# Reviewing nanobody mutations against a Haloferax TRAM domain protein

The target, a TRAM domain-containing protein from Haloferax: MSQIASKNSPDTFTIVNEVNDHGAATLRGDNGSTYHVTSYENSSFRDYLANHHAGDRVRMDIVRAGVRANVWRVSALYPGADE

The starting binder, a 114-residue nanobody: QVQLQESGGGLVQAGGSLRLSCAASGSLSNDDVVGWYRQAPGKQREFVAISYGGDTGYAGSVKGRFTISRDNAKNTVYLQMNSLEPEDTAVYYCNVEQGSSKYWGQGTQVTVSA

Backbone model:
């Protein structure tokens, strides 16, 4: 999925801003790009991500959720893969 | 519709172990998101463990002590809890998410005495 045509999208992220009360979080990819997560395909994905702190690494698939904004949705998790 | 029934809770001394079970009335597959949550008196329900796609993950406070597993042939989810601490005292809930549908059990009480 990653969808894009190449495998340039990161699938491991560092948490910059933890999940807040509205479900929003800020991630940094290994490529240095910042991604703002605002939605989740399953609520359990939000719960898992919310149990992490800034600086923790998580492995996820994210897809762009907004047409004009830098907003993303978590579409898959890979629990345990970052350890 | 999936119904979930937890069992295996009880009173245990700190340092002890318990194994929780969650029987599902319908079929489970690795595409289903399965988890355990807990709620202590006066607190919000908090995440404990997740099983998805053959992978597992844990809340930091239980990592290394708790293990989620499942037996899809028996439609049952387990939580093995080792090295229990008084802070683990809570009602534990099983959760299954199939697509957009979420199902919860009624909960089982775990009480860890000092």
């Amino acid at each position: 999925m990653s969808q894009i045509a190449s495998k340039n999208s990161p699938d491991t992220f560092t948490i910059v801003n933890e999940v807040n009360d509205h479900g929003a979080a800020t991630l940094r990819g290994d490529n240095g790009s910042t991604y703002h997560v605002t939605s989740y395909e399953n609520s359990s994905f939000r719960d898992y991500l919310a149990n992490h702190h800034a600086g923790d690494r998580v492995r996820m698939d994210i897809v762009r959720a907004g047409v004009r904004a830098n907003v993303w949705r978590v579409s898959a998790l890979y629990p345990g893969a970052d350890e | 519709q999936v119904q979930l029934q937890e069992s295996g809770g009880g009173l245990v001394q700190a340092g002890g172990s318990l194994r929780l079970s969650c029987a599902a009335s319908g079929s489970l597959s690795n595409d289903d998101v399965v988890g355990w949550y807990r709620q202590a008196p006066g607190k919000q329900r908090e995440f404990v463990a997740i099983s998805y796609g053959g992978d597992t993950g844990y809340a930091g406070s239980v990592k290394g002590r708790f293990t989620i597993s499942r037996d899809n042939a028996k439609n049952t989810v387990y939580l093995q809890m080792n090295s229990l601490e008084p802070e683990d005292t809570a009602v534990y809930y099983c959760n299954v998410e199939q697509g957009s549908s979420k199902y919860w059990g009624q909960g089982t009480q775990v009480t860890v005495s000092a």

The site comprised a helical stretch of the target (S43, S44, F45, D47, Y48, N51), the loop leading into it (E41, N42), and a strand (S75 to L77) running into another loop (Y78 to G80). The binder's CDR3 met N42 to S44, with V33 of CDR1 also against S44. Framework residues Y37 and F47 lay along the helix, while CDR2 reached from F45 and Y48 across to G80. Numbering is sequential along each chain rather than following an antibody scheme.

All structures and effects on binding here were computed, not measured. Each candidate was made from, and compared with, the best design so far, called the reference.

## G to E at position 57

Predicted binding by this candidate fell far behind that of the reference. The binder's G57, in CDR2, had only grazed target Y48 and P79, and with glutamate there no reliable pose emerged. A long, charged side chain may not fit where glycine lay so close to these rings.

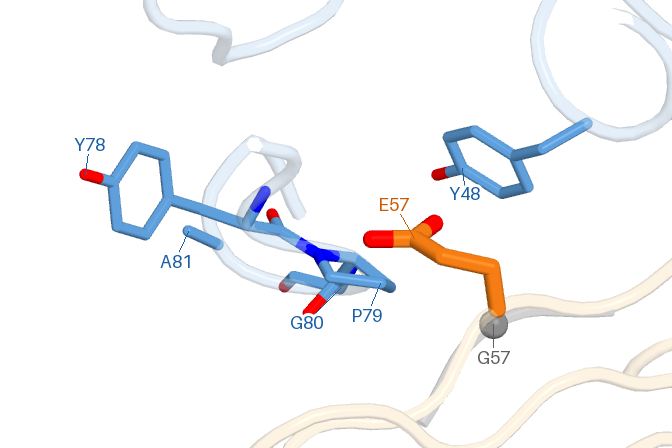
G to E at position 57, overlaid on the earlier pose near target Y48 and Y78 to A81, with the old side chain gray, the new one orange and target residues blue. Each close-up shows one of several predicted models, with close polar atoms joined by dashes; the text follows the consensus of the predictions, so the two can differ.

## E to F at position 97

The computed effect on affinity was strongly detrimental. In CDR3, E97 had packed against target N42 and hydrogen-bonded to both the side chains and backbone of S43 and S44. Phenylalanine's ring cannot make those bonds, which probably explains why the candidate could not be placed with confidence.

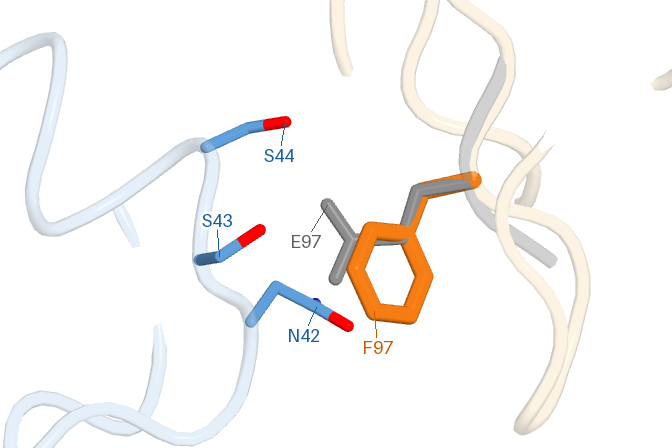
E to F at position 97, overlaid on the earlier pose beside target N42, S43 and S44.

## E to D at position 97

This mutation was predicted to favor binding. D97 kept hydrogen bonds to target S43 and S44, added one to N42 and packed against S44, although the binder's N95 lost its bond to S44. The start of a helix exposes backbone NH groups that suit a carboxylate, and the shorter aspartate may have presented it more precisely. This candidate became the reference.

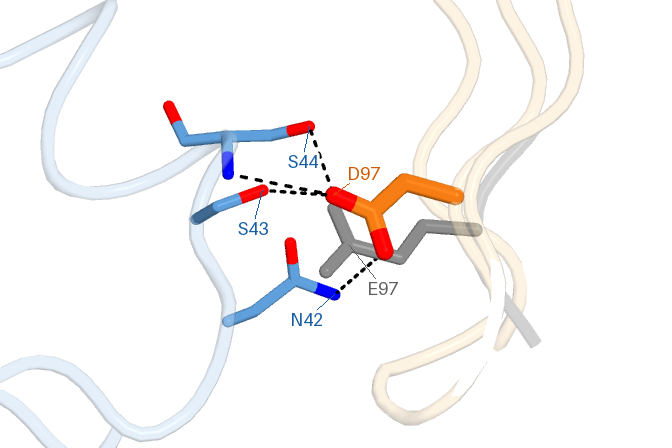
E to D at position 97, with target N42, S43 and S44.

## D to E at position 97 and G to Y at position 99

Modelled binding trailed that of the reference. E97 returned to its earlier contacts, giving up the hydrogen bond to target N42, while Y99 merely brushed N42, as glycine had. The reversion could account for the loss, given the previous comparison, and the tyrosine offered no evident compensation.

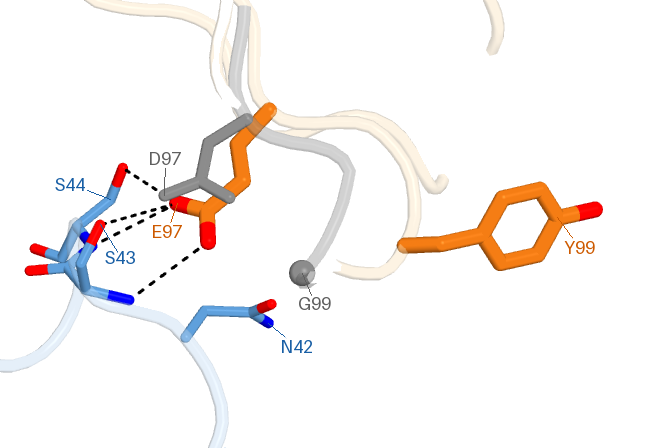
D to E at position 97 and G to Y at position 99, with target N42, S43 and S44.

## Y to F at position 52 and T to R at position 56

The expected effect on affinity was severely detrimental. In CDR2, Y52 had packed against target F45 and L77, and T56 had lain at the edge of P79 and G80. The candidate gave no trustworthy pose, so the cost of removing the hydroxyl could not be separated from that of adding a large cation.

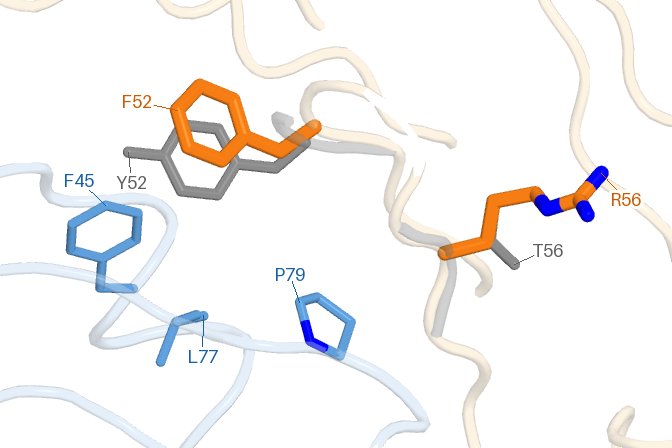
Y to F at position 52 and T to R at position 56, overlaid on the earlier pose near target F45, L77 and P79.

## G to R at position 53 and D to F at position 55

Together these CDR2 mutations favored binding in the prediction. Where D55 had packed only against target P79, F55 covered Y78, P79 and A81. R53 just reached A76, whereas glycine had made no steady contact. An aromatic ring plausibly suited this nonpolar patch better than a carboxylate, though neither mutation was tested alone. Both entered the reference.

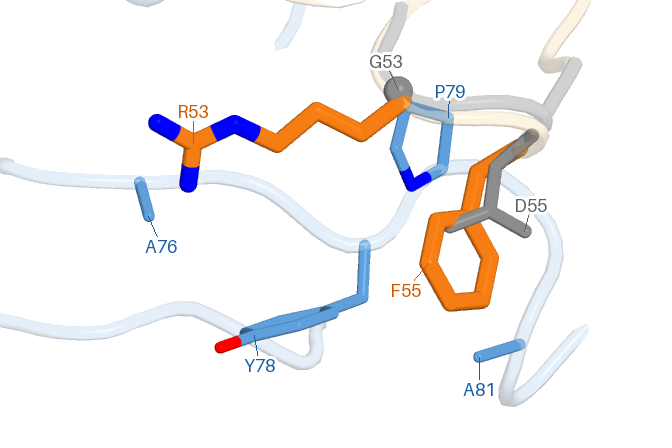
G to R at position 53 and D to F at position 55, with target A76, Y78, P79 and A81.

## Y to L at position 52 and Q to Y at position 98

Predicted binding lagged far behind that of the reference. L52 retained target F45 and L77 but lost tyrosine's contact with A76, and Y98 lacked even glutamine's faint contact with N42. Target S44 also lost its packing with binder V33 and its hydrogen bonds with D97. Either mutation might have unsettled the binder's seating on the helix.

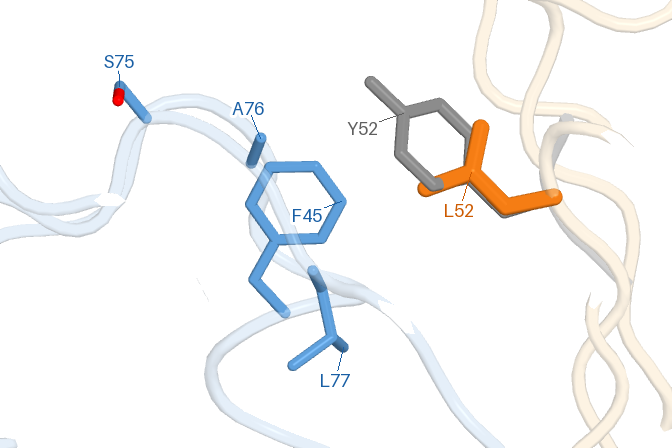
Y to L at position 52, with target F45, S75, A76 and L77.

## V to N at position 33 and D to E at position 97

The modelled effect on affinity was markedly detrimental. V33 had packed against target S44 and F45; N33 kept S44 and hydrogen-bonded to N42 but left F45. E97 lost aspartate's bond to N42. Elsewhere, binder Y52 parted from target L77, and binder K63 met target E83. Lost nonpolar packing may have added to the penalty already seen for glutamate.

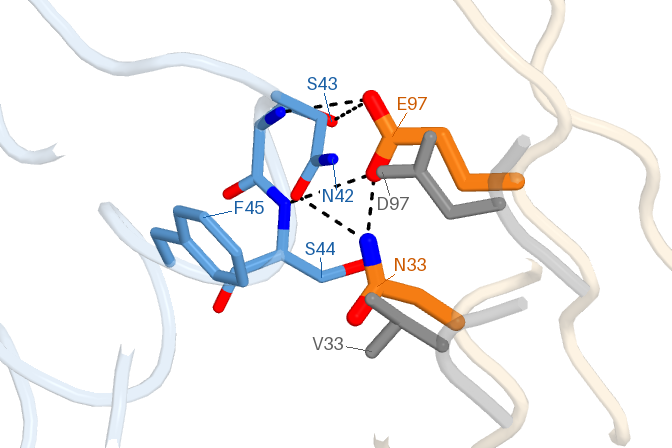
V to N at position 33 and D to E at position 97, with target N42 to F45.

## T to H at position 56

This mutation had a roughly neutral influence on predicted binding. T56 had made a backbone-to-backbone hydrogen bond with target G80, and H56 made one with P79 instead. A contact through the main chain would be expected to depend little on this side-chain swap. The reference kept threonine.

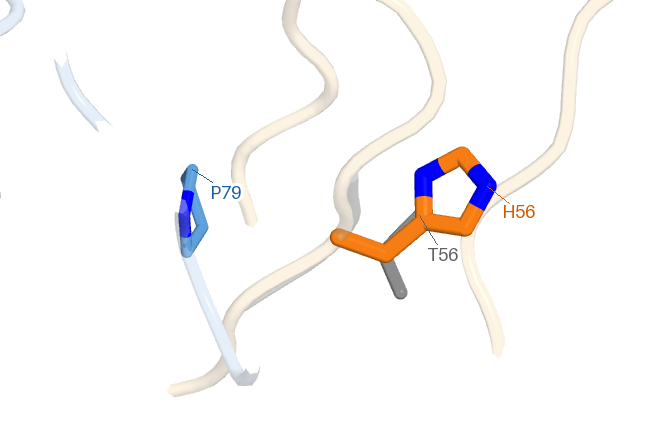
T to H at position 56, with target P79.

## G to A at position 57 and D to N at position 97

Computed binding fell well short of the reference's, and no dependable pose was found. Alanine added a methyl group where glycine had skimmed target Y48 and P79. Asparagine kept aspartate's size but removed the charge facing N42 to S44. Crowding, weaker hydrogen bonding or both could have been responsible.

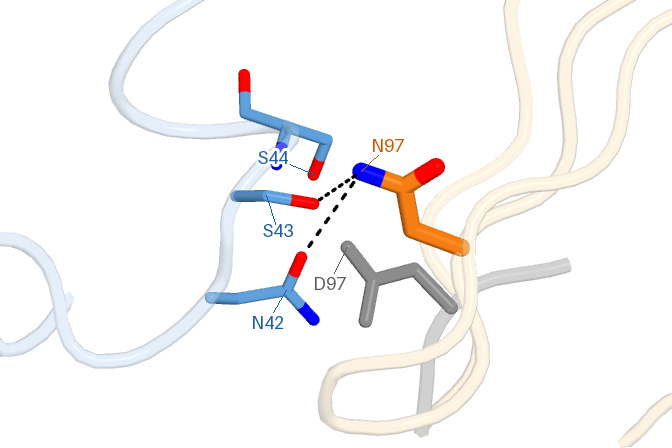
D to N at position 97, with target N42, S43 and S44.

## F to L at position 55 and G to S at position 57

The predicted effect on affinity was heavily detrimental. L55 kept target Y78 and P79 but lost A81. S57 pressed against Y48 and P79, which glycine had scarcely touched; meanwhile binder F47 lost Y48 and binder Y52 gained P79. Even a small side chain at 57 may have displaced neighboring packing, though the leucine could share the blame.

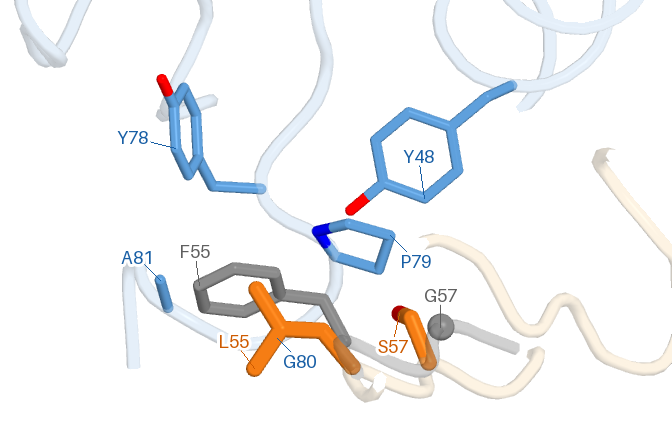
F to L at position 55 and G to S at position 57, with target Y48 and Y78 to A81.

## Y to T at position 52

This mutation strongly disfavored binding in the model. Y52 had spanned target F45, A76 and L77, and its replacement left the pose uncertain. A short, branched threonine probably could not bridge the helix and strand as the ring had.

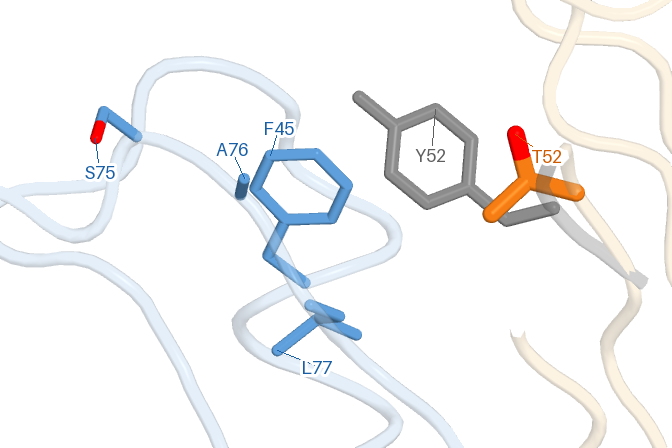
Y to T at position 52, overlaid on the earlier pose near target F45, S75, A76 and L77.

## D to T at position 97 and K to H at position 102

Binding was predicted to be far weaker than the reference's. T97 still packed against target N42 but made none of aspartate's hydrogen bonds. In CDR3, H102 kept lysine's bond to S43 and packed against it, but lost a salt bridge to D47. The vanished network at 97 seemed the likelier cause, although the pairing left that unproven.

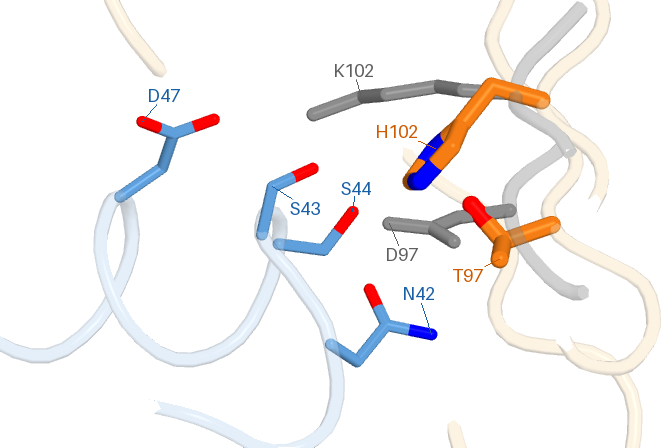
D to T at position 97 and K to H at position 102, with target N42, S43, S44 and D47.

## R to G at position 53 and K to G at position 102

The expected effect on affinity was sharply detrimental, with no convincing pose. The mutations removed R53's slight contact with target A76 and the side chain through which K102 had engaged S43 and D47. Two new glycines might also have loosened the loops, but their contributions could not be separated.

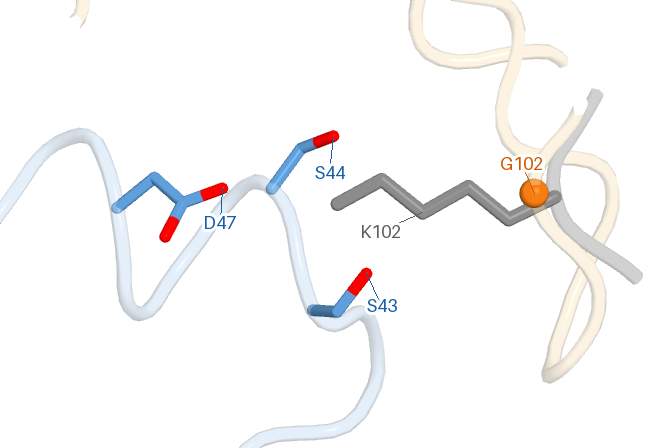
K to G at position 102, with target S43, S44 and D47.

## D to H at position 97

This mutation was computed to disfavor binding greatly. D97 had bonded to target N42, S43 and S44, whereas the histidine candidate had no well-defined pose. Histidine can form hydrogen bonds, but its bulkier, largely neutral ring was presumably a poor substitute for a carboxylate at the start of the helix.

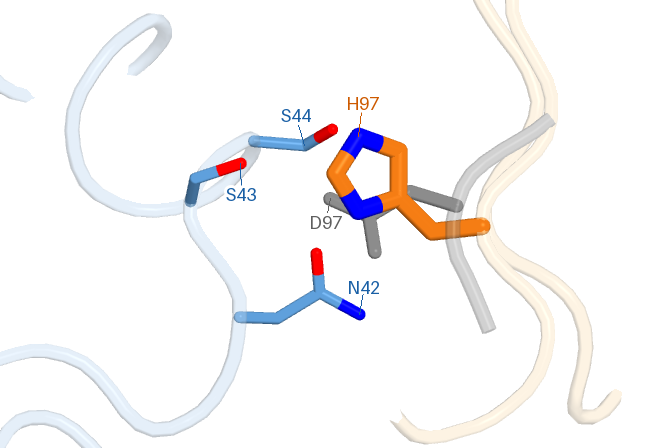
D to H at position 97, overlaid on the earlier pose beside target N42, S43 and S44.

## I to L at position 50 and K to E at position 102

Predicted binding surpassed that of the reference. L50, in CDR2, kept isoleucine's packing against target Y48 but lost P79. E102 retained the hydrogen bond to S43 while giving up the salt bridge to D47, and the backbone of framework G60 gained a bond to target N51. A small shift in seating may have helped, but the contacts did not clearly explain the gain. Both mutations were carried forward.

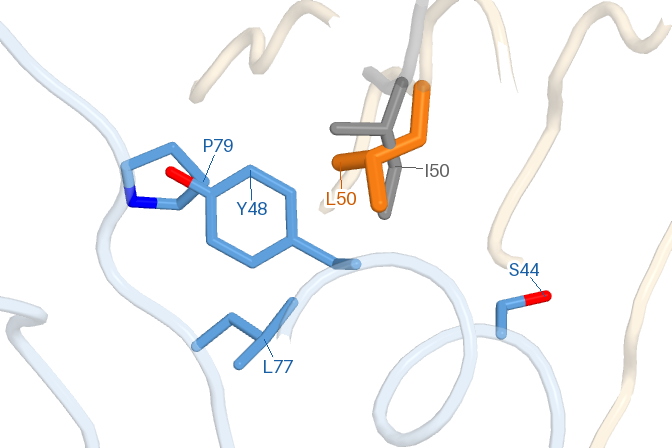
I to L at position 50, with target S44, Y48, L77 and P79.

## V to N at position 33 and G to Y at position 57

Modelled binding dropped far below that of the reference, and the complex could not be confidently posed. Asparagine replaced the valine that had packed against target S44 and F45, while tyrosine put a large ring where glycine had grazed Y48 and P79. Both positions had figured in earlier losses, so either could have been responsible.

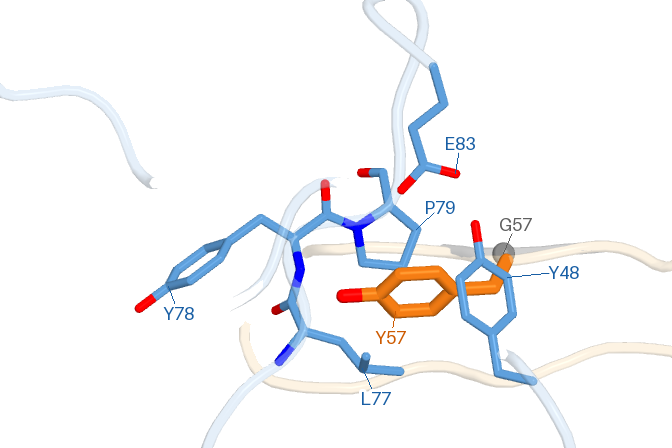
G to Y at position 57, overlaid on the earlier pose near target Y48, L77, Y78, P79 and E83.

## The resulting design and what the target favors

The best design overall: QVQLQESGGGLVQAGGSLRLSCAASGSLSNDDVVGWYRQAPGKQREFVALSYRGFTGYAGSVKGRFTISRDNAKNTVYLQMNSLEPEDTAVYYCNVDQGSSEYWGQGTQVTVSA

It differed from the start by I to L at position 50, G to R at 53, D to F at 55, E to D at 97 and K to E at 102. Its interface was confidently modelled, and its predicted binding was far better than the starting binder's.

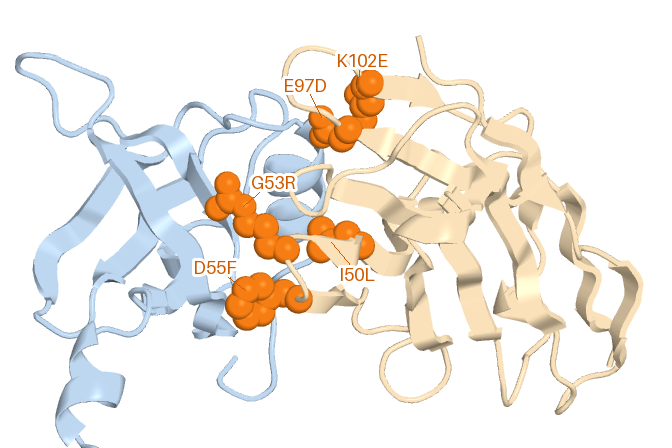
The whole final complex, with the target pale blue, the binder pale orange and side chains that differ from the start as orange spheres.

The predictions favored a short carboxylate at binder position 97, facing target N42, S43 and S44. Aspartate beat glutamate, and every candidate with another residue there fared much worse. Position 102 kept a hydrogen bond to S43 in the best design, but a salt bridge to D47 was dispensable.

Across the nonpolar surface, the predictions favored tyrosine at binder position 52 against target F45, A76 and L77. With less direct evidence, they also favored valine at 33 against S44 and F45, leucine at 50 against Y48, and phenylalanine at 55, alongside R53, over Y78 and P79. Framework Y37 and F47 held target D47, Y48 and N51 but were never varied. Position 56 tolerated histidine.

The changes to avoid, on these predictions, were removing the charge at 97, shrinking the ring at 52 and adding a side chain at 57. Every candidate that replaced G57 fared far worse, although only glutamate was tested alone.